The target is a protein containing a MIP18 family-like domain, and the sequence used here may be just that domain. The binder is a nanobody, with three variable loops (CDR1 to CDR3) on a framework.

Target sequence: MAGEDELLAALRQVYDPEVGINVVDLGLIYGVAQRDDCVHVEMTLTTPGCPLHDTIGQAVQRALLRVPGVARSEVELVWDPPWTPLMITDAGKRELGWA

Starting nanobody: EVQLQASGGGFVQPGGSLRLSCAASGALSDNYTMGWFRQAPGKEREFVSAIFMIYGSGHYYADSVKGRFTISRDNSKNTVYLQMNSLRAEDTATYYCAWTPLGLEYKREKYWGQGTQVTVSS

Predicted complex (target, then binder):
Amino acid sequence: MAGEDELLAALRQVYDPEVGINVVDLGLIYGVAQRDDCVHVEMTLTTPGCPLHDTIGQAVQRALLRVPGVARSEVELVWDPPWTPLMITDAGKRELGWA
Amino acid sequence: EVQLQASGGGFVQPGGSLRLSCAASGALSDNYTMGWFRQAPGKEREFVSAIFMIYGSGHYYADSVKGRFTISRDNSKNTVYLQMNSLRAEDTATYYCAWTPLGLEYKREKYWGQGTQVTVSS
């Protein structure tokens, strides 16, 4: 089984191309669950209906598959609760210059 | 090159209201944020509020202004507004409009307006 820190590090390598901040620090990751060698991620996007949503989800899925101990990954896009800037991490806020 | 035109500062009694505006023009990126910072004498410039202008939704406030200040936008004019209500002496500062491009191809540098003075005094 992969460590939670390793999963988050992999996810921090995936960026939202419209905002230019990684998906973890942008607050798009709502949950990460691991069962055996399968990782399931619930995530959202900053704008529903964005034409790039399949691309971001696929990048997340591939990033997780590079983590040792992960054989399968599933990404579920969710829209409830809607994303707001309050979900941006302290690191993300520093990148935006909001702190 | 981005230019920022800010206005709306002035003198007001405690409890009063002011509205700041800032219009952006020039070589605007496809996605960006706009917002407000302030600097009181002897203090470092501090964040007040910001809003996503194009993609992304919503806004963010510093704790010290939450509930009293409201940020809003008019995308047809590339303009951000800050409605400041229930003003206190501690809100006295020079207020700076900021514009920041978003996207992977942009360095995240802020572009600043010239600042507008807000003075809250009885």

The site on the target includes a loop from Tyr15 to Gly20, a second loop carrying Thr46 and Thr47, and a partly helical stretch from Trp83 to Ala99. Numbering is sequential along each chain and follows no antibody scheme.

All structures and effects on binding are computed estimates that have not been tested experimentally. Each design adds substitutions to the template, the best nanobody so far, and is compared with it. Substituted residues always belong to the binder, and the residues they contact belong to the target.

What do N31I, A50Q, G56Y and R108G do to the starting nanobody? Asn31 hydrogen-bonds to the backbone of target Glu18, Ala50 rests on Trp98, and the Gly56 backbone bonds to Thr47. Arg108 bonds to the target backbone at Val19, Gly20 and Glu95 and forms a salt bridge with Glu95.

Result: Predicted affinity decreases sharply, and no reliable complex emerges. Losing the arginine's polar network may matter, but the substitutions cannot be separated.

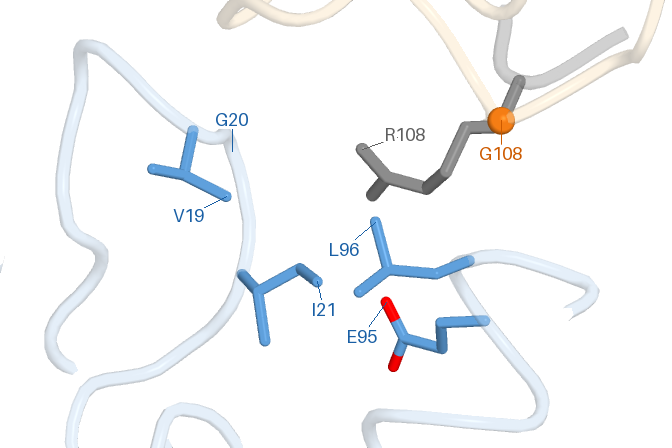
R108G laid onto the template's pose, with the old side chain gray, the new residue orange and target Val19, Gly20, Glu95 and Leu96 blue. Here and below, any dashes link polar atoms that lie close in one sampled model; some don't hold up in repeat predictions, and the text doesn't count them.

How does the pair G58F and G103S fare? Gly58 grazes target Pro85, while Gly103 makes a backbone-to-backbone hydrogen bond with Val19.

Result: The design is far inferior by the score, and its placement is uncertain. Either glycine may sit where there is too little room for its replacement.

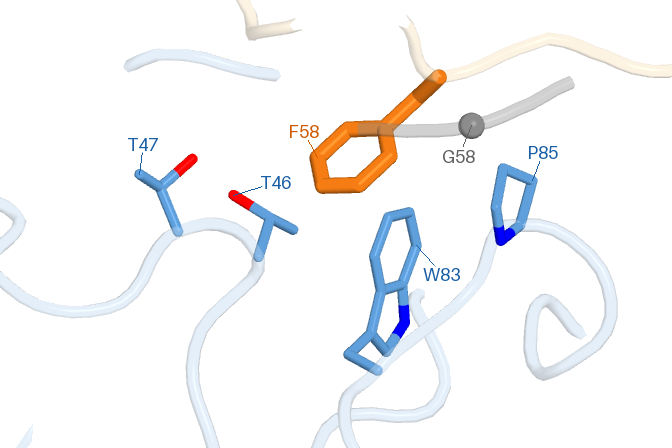
G58F near target Thr46, Thr47, Trp83 and Pro85.

What follows from G56S with L104W? Gly56 bonds through its backbone to target Thr47, and Leu104 lies against Tyr15, Pro17 and Gly20.

Result: The nanobody is predicted to bind more weakly. No dependable pose is available to explain this, though tryptophan may fit the target loop less well than leucine.

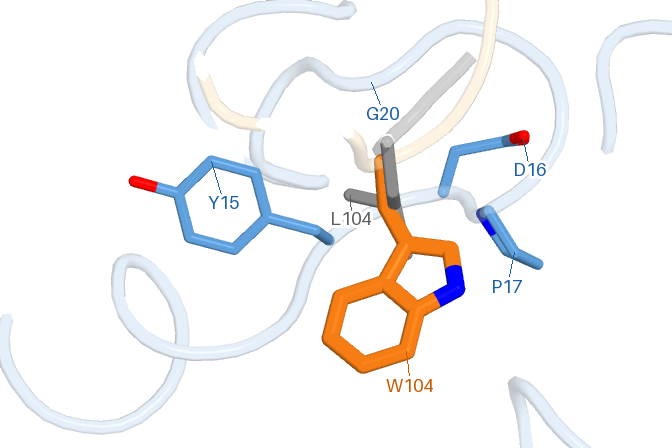
L104W beside target Tyr15, Asp16, Pro17 and Gly20.

What is the effect of G58Y and L102K? Gly58 lies at the edge of target Pro85, and Leu102 contacts Val19.

Result: Together they are predicted to be very damaging, and the binding mode is unresolved. An aromatic ring could crowd position 58, and lysine brings a charge to a nonpolar contact.

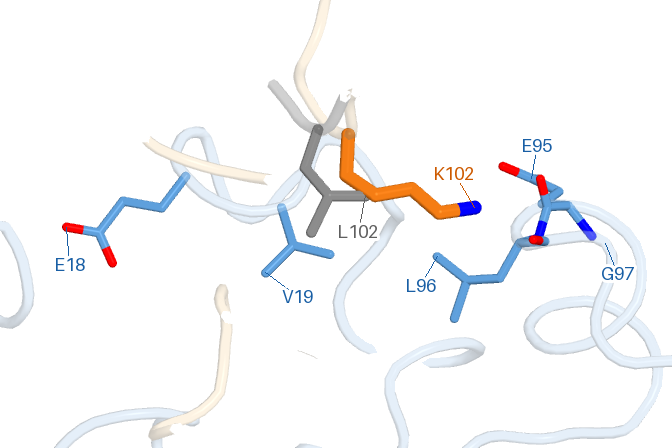
L102K laid onto the template's pose, near target Val19, Glu95 and Leu96.

How do A50K and G103P change the picture? Ala50 sits against target Trp98, and Gly103 pairs with the Val19 backbone.

Result: Predicted affinity decreases, with no trustworthy pose. Lysine may be too long for the space beside Trp98, while proline restricts the backbone and has no amide hydrogen to donate.

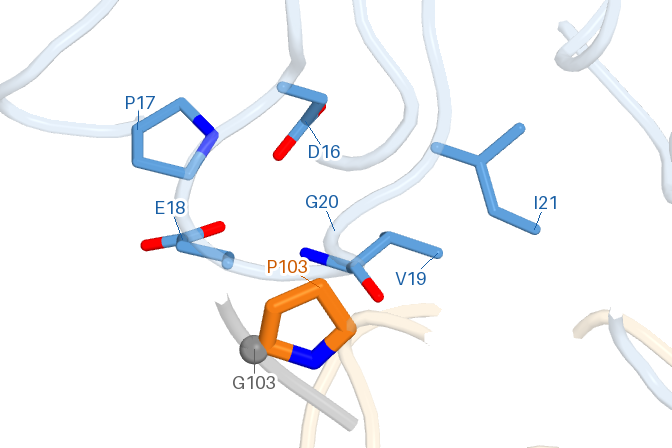
G103P laid onto the template's pose, beside the target loop from Asp16 to Ile21.

What does T33V do on its own? Thr33, in CDR1, only brushes target Trp98.

Result: It is predicted to improve binding, and this design becomes the template. Val33 packs against Trp98, probably because exchanging a hydroxyl for a methyl suits the ring's nonpolar surface. Binder Phe37 also gains contact with Trp98, and Phe47 with Ala99. Binder Phe52 trades Trp83 and Trp98 for Leu96, and Asn31 loses its bond to Glu18.

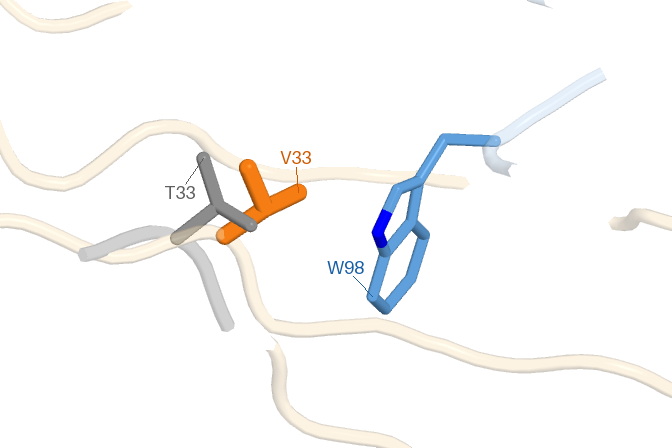
T33V next to target Trp98.

What happens with F52L? Phe52, in CDR2, now spans target Pro85, Ile88 and Leu96.

Result: This design is inferior by the score. Leu52 retains only Pro85, suggesting that its shape covers this hydrophobic patch poorly. Binder Tyr60 also moves its hydrogen bond from the backbone of target Trp98 to that of Pro85.

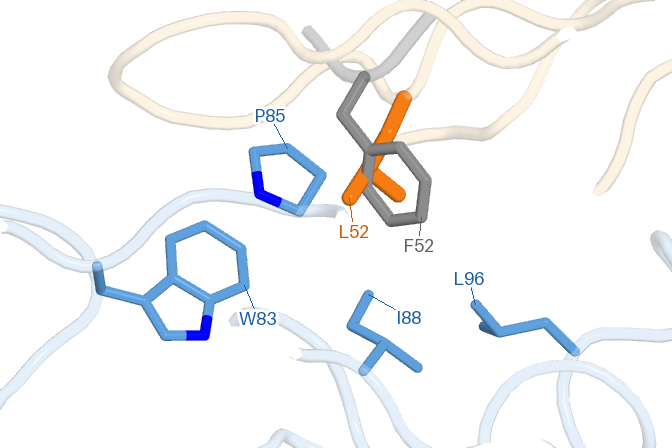
F52L among target Trp83, Pro85, Ile88 and Leu96.

How does the template respond to L102I and R108L? Leu102 touches target Val19. Arg108 bonds to the Val19 and Gly20 backbone and leans on Leu96.

Result: Predicted affinity falls steeply, and the nanobody cannot be placed with confidence. A leucine side chain cannot replace arginine's hydrogen bonds, although the altered branching at 102 may also contribute.

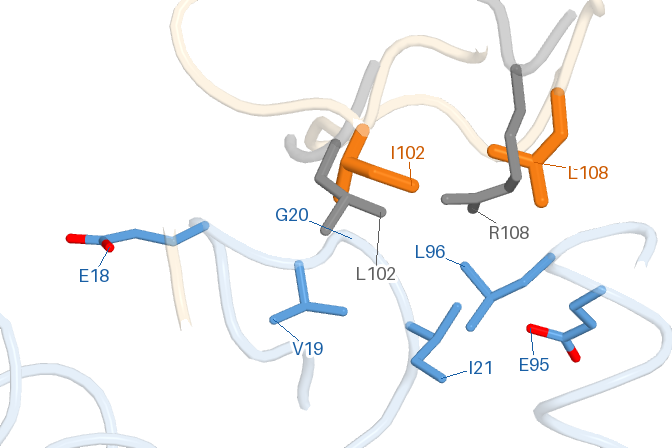
R108L and L102I near target Val19, Gly20, Glu95 and Leu96.

What comes of combining V33L, F52L, I54F and Y55T? Val33 contacts target Trp98, and Phe52 covers Pro85, Ile88 and Leu96. Ile54 meets Thr46 and Trp83, and Tyr55 meets Thr47.

Result: The combination is predicted to impair binding severely and yields no convincing complex. F52L is already unfavorable alone, and reshaping the other contacts may add to the loss.

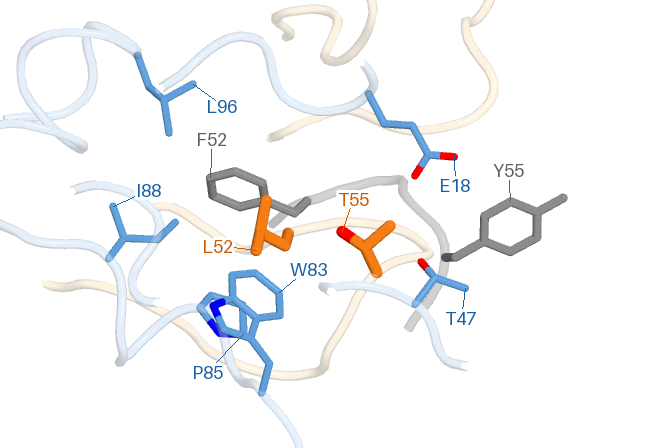
F52L and Y55T with target Glu18, Thr47, Pro85, Ile88 and Leu96.

What do G58A and T100Q bring about? Gly58 just reaches target Pro85, while Thr100 both packs against Trp98 and hydrogen-bonds to it.

Result: The design is predicted to bind much more tightly and becomes the template. Ala58 rests on Pro85, so a methyl seems to fit where rings may not. The longer Gln100 keeps the Trp98 interactions and adds a hydrogen bond to the Leu96 backbone. Binder Tyr55 leaves Thr47, bonds to Glu18 and packs against Glu18 and Val19. Phe52 loses Leu96, and Ile54 loses Trp83. Neither substitution can be credited alone.

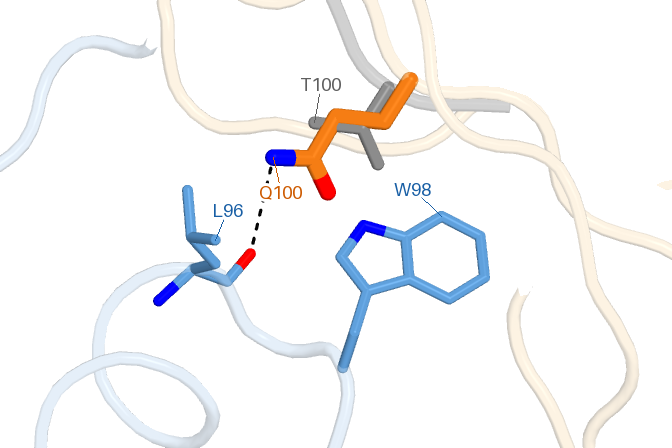
T100Q beside target Leu96 and Trp98.

What is the outcome of D30G, Q100E, L104R and E109K? Asp30 and Glu109 have no lasting target contact. Gln100 engages target Leu96 and Trp98. Leu104 lies on Tyr15, Pro17 and Gly20, with a backbone bond to Pro17.

Result: The set is predicted to be highly damaging, leaving the pose in doubt. Glutamate cannot donate glutamine's hydrogen bond to a backbone carbonyl, and arginine puts a charge on a largely nonpolar contact. Either could contribute.

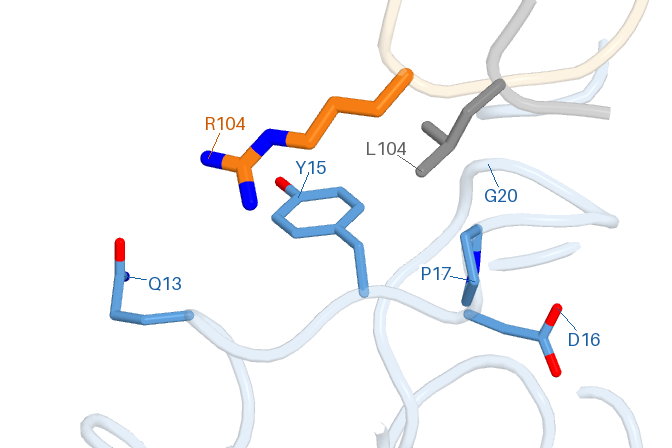
L104R near target Gln13, Tyr15, Pro17 and Gly20.

How does F52W compare? In this template, Phe52 contacts target Pro85 and Ile88.

Result: Predicted affinity decreases. Trp52 keeps these partners and adds Val19 and Leu96, but binder Leu102 loses Val19. The larger ring may displace a useful neighbor, so a wider reach need not mean a better fit.

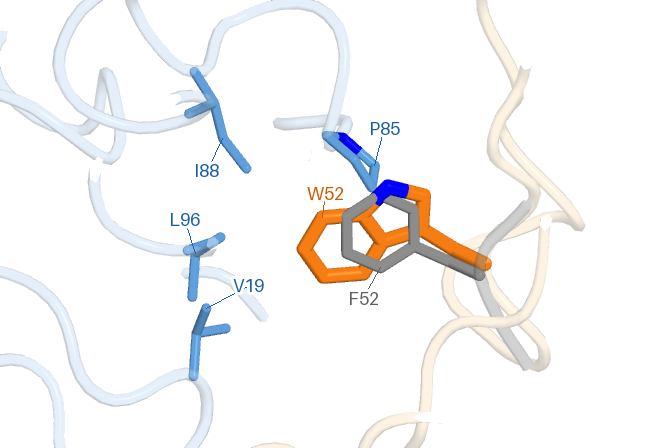
F52W among target Val19, Pro85, Ile88 and Leu96.

What about A50L with Y55F? Ala50 adjoins target Trp98. Tyr55 hydrogen-bonds to Glu18 and packs against Glu18, Val19, Thr46, Trp83 and Pro85.

Result: The design is predicted to bind far more weakly, with no settled pose. Phenylalanine lacks the hydroxyl available for bonding to Glu18, and leucine may crowd Trp98.

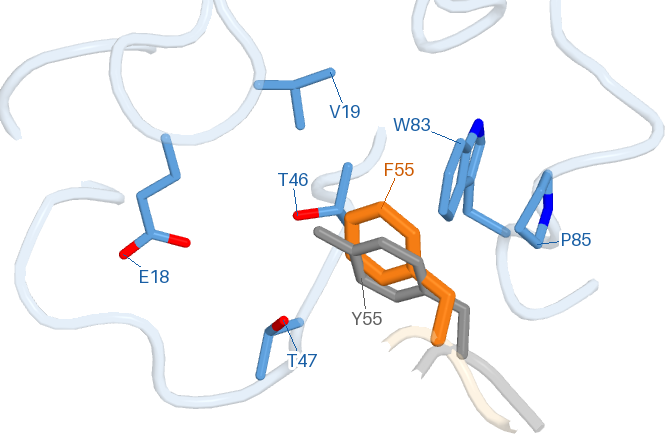
Y55F with target Glu18, Val19, Thr46, Trp83 and Pro85.

What do F52I, I54V, S57A and E105R do together? Phe52 lies on target Pro85 and Ile88. Ile54 skims Glu18, Glu105 skims Pro17, and Ser57 has no regular partner.

Result: The design is superior by the score and becomes the template. Ile52 contacts Ile88 and Lys93, and Val54 settles against Val19 and Trp83. Ala57 grazes Pro85, while Arg105 makes no persistent contact. Binder Asn31 regains its Glu18 bond and Ala58 reaches Leu86, while Tyr55 exchanges Val19, Trp83 and Pro85 for Thr47. CDR2 may seat better with these side chains, but none is tested alone.

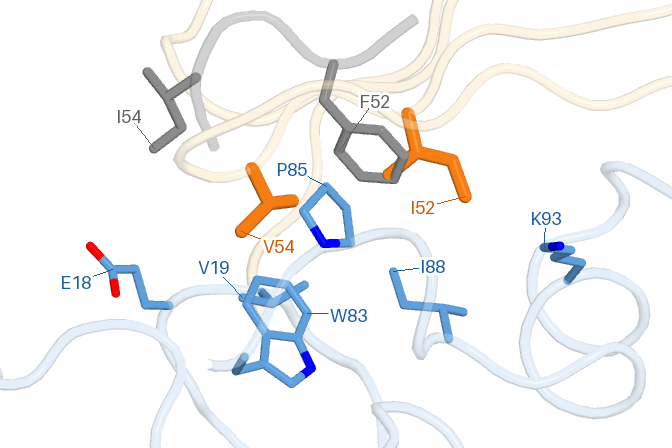
F52I and I54V near target Val19, Trp83, Ile88 and Lys93.

What follows from N31F and G103V? Asn31 bonds to the backbone of target Glu18, and Gly103 to that of Val19.

Result: They are predicted to impair binding greatly. Phe31 packs against Glu18 and Val19, which Val103 hardly reaches, and both hydrogen bonds disappear. Binder Leu104 loses its backbone bond to Pro17 and Arg108 its salt bridge to Glu95, although Lys110 gains a bond to Leu96. CDR3 seems to be pushed away from the target loop.

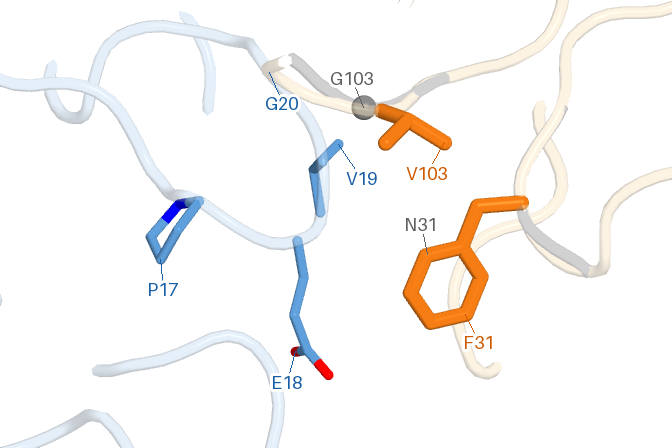
G103V and N31F beside target Pro17, Glu18, Val19 and Gly20.

What does G103F do alone? Gly103 lies backbone to backbone with target Val19, joined by a hydrogen bond.

Result: Predicted affinity drops markedly. Phe103 packs against Glu18 and Val19, but the backbone bond is gone and the nanobody shifts. Binder Asn31 loses Glu18, and Ile52 loses Ile88 and Lys93. Together with the serine, proline and valine designs, this suggests that the close approach requires glycine.

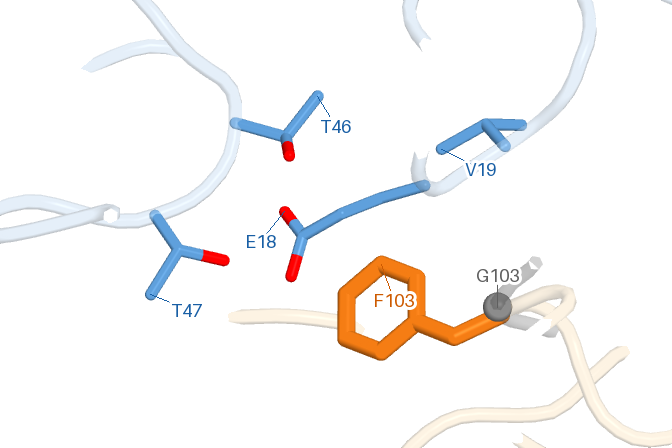
G103F, with the template laid onto the new pose, near target Glu18, Val19, Thr46 and Thr47.

How do N31I, G56T, L104E and R108Q fare? Asn31 bonds to target Glu18, and Gly56 brushes Pro85. Leu104 covers Tyr15, Pro17 and Gly20 and bonds to the Pro17 backbone. Arg108 bonds to Gly20, pairs with Glu95 and rests on Leu96.

Result: This design is predicted to bind more weakly. Ile31 touches Glu18 without a hydrogen bond, and Thr56 only skims Thr84 and Pro85. Glu104 makes glancing contact with Pro17 and Gly20, and Gln108 has no stable partner. Binder Ile52 gains Pro85, but the loosened CDR3 contacts probably outweigh that.

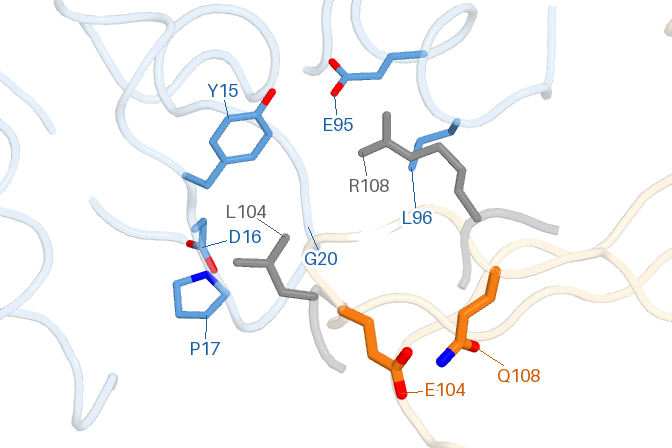
L104E and R108Q with target Tyr15, Pro17, Gly20, Glu95 and Leu96.

What is the effect of G35S? Gly35 lies just within reach of target Trp98.

Result: The substitution is predicted to be very damaging, and no credible pose remains. The cause is not visible, but the absence of a side chain at 35 may leave room that the tryptophan needs.

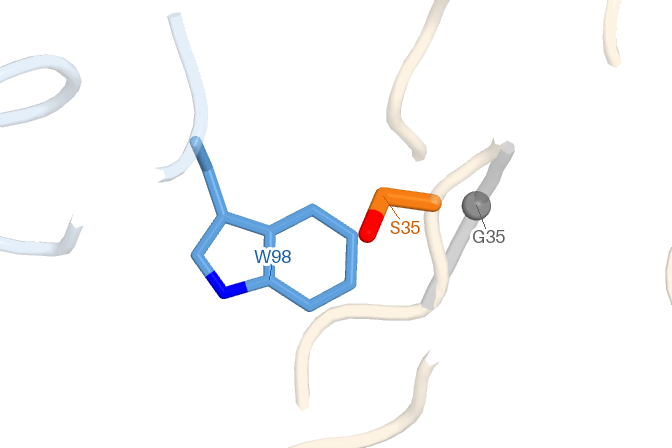
G35S laid onto the template's pose, next to target Trp98.

The best design overall carries T33V, F52I, I54V, S57A, G58A, T100Q and E105R. It has a confidently modeled interface and is predicted to bind much more tightly than the starting nanobody.

Final nanobody: EVQLQASGGGFVQPGGSLRLSCAASGALSDNYVMGWFRQAPGKEREFVSAIIMVYGAAHYYADSVKGRFTISRDNSKNTVYLQMNSLRAEDTATYYCAWQPLGLRYKREKYWGQGTQVTVSS

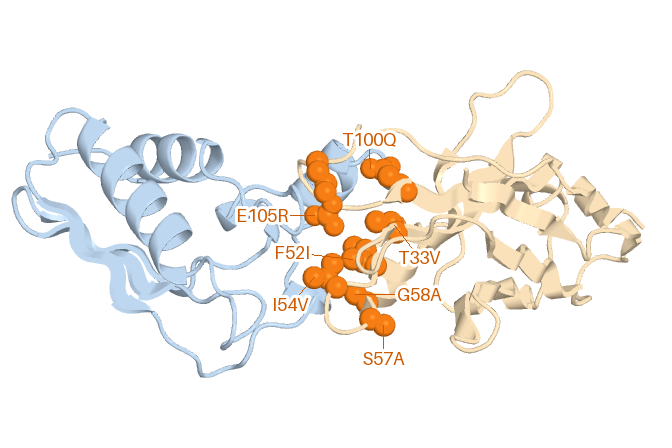
The whole final complex, with the target pale blue, the binder pale orange and side chains that differ from the start as orange spheres.

The predictions favor a snug, mostly nonpolar pocket for target Trp98, lined by binder Val33, Phe37, Phe47, Ala50, Tyr60 and Ala98. Binder Gln100 adds a hydrogen bond to the tryptophan, and Lys110 packs alongside while bonding to target Gly97. Valine is preferred to threonine at 33, and positions 35 and 50 appear best kept small.

Along the target loop from Tyr15 to Gly20, the models favor backbone pairing through binder Gly103, flanked by hydrophobic Leu102 and Leu104. Binder Arg108 links this loop to target Glu95 and Leu96, while Asn31 and Tyr55 supply hydrogen bonds to target Glu18. Across target Trp83 to Lys93, the favored combination is binder Ile52, Val54 and Ala58, all aliphatic.

The clearest things to avoid, each predicted to be damaging alone, are serine at 35, phenylalanine at 103, and leucine or tryptophan at 52. Evidence from combined substitutions is less certain, but it also argues against other replacements of Gly103, bulk at 50, 56 or 58, charge at 100, 102 or 104, and loss of Asn31, Tyr55 or Arg108.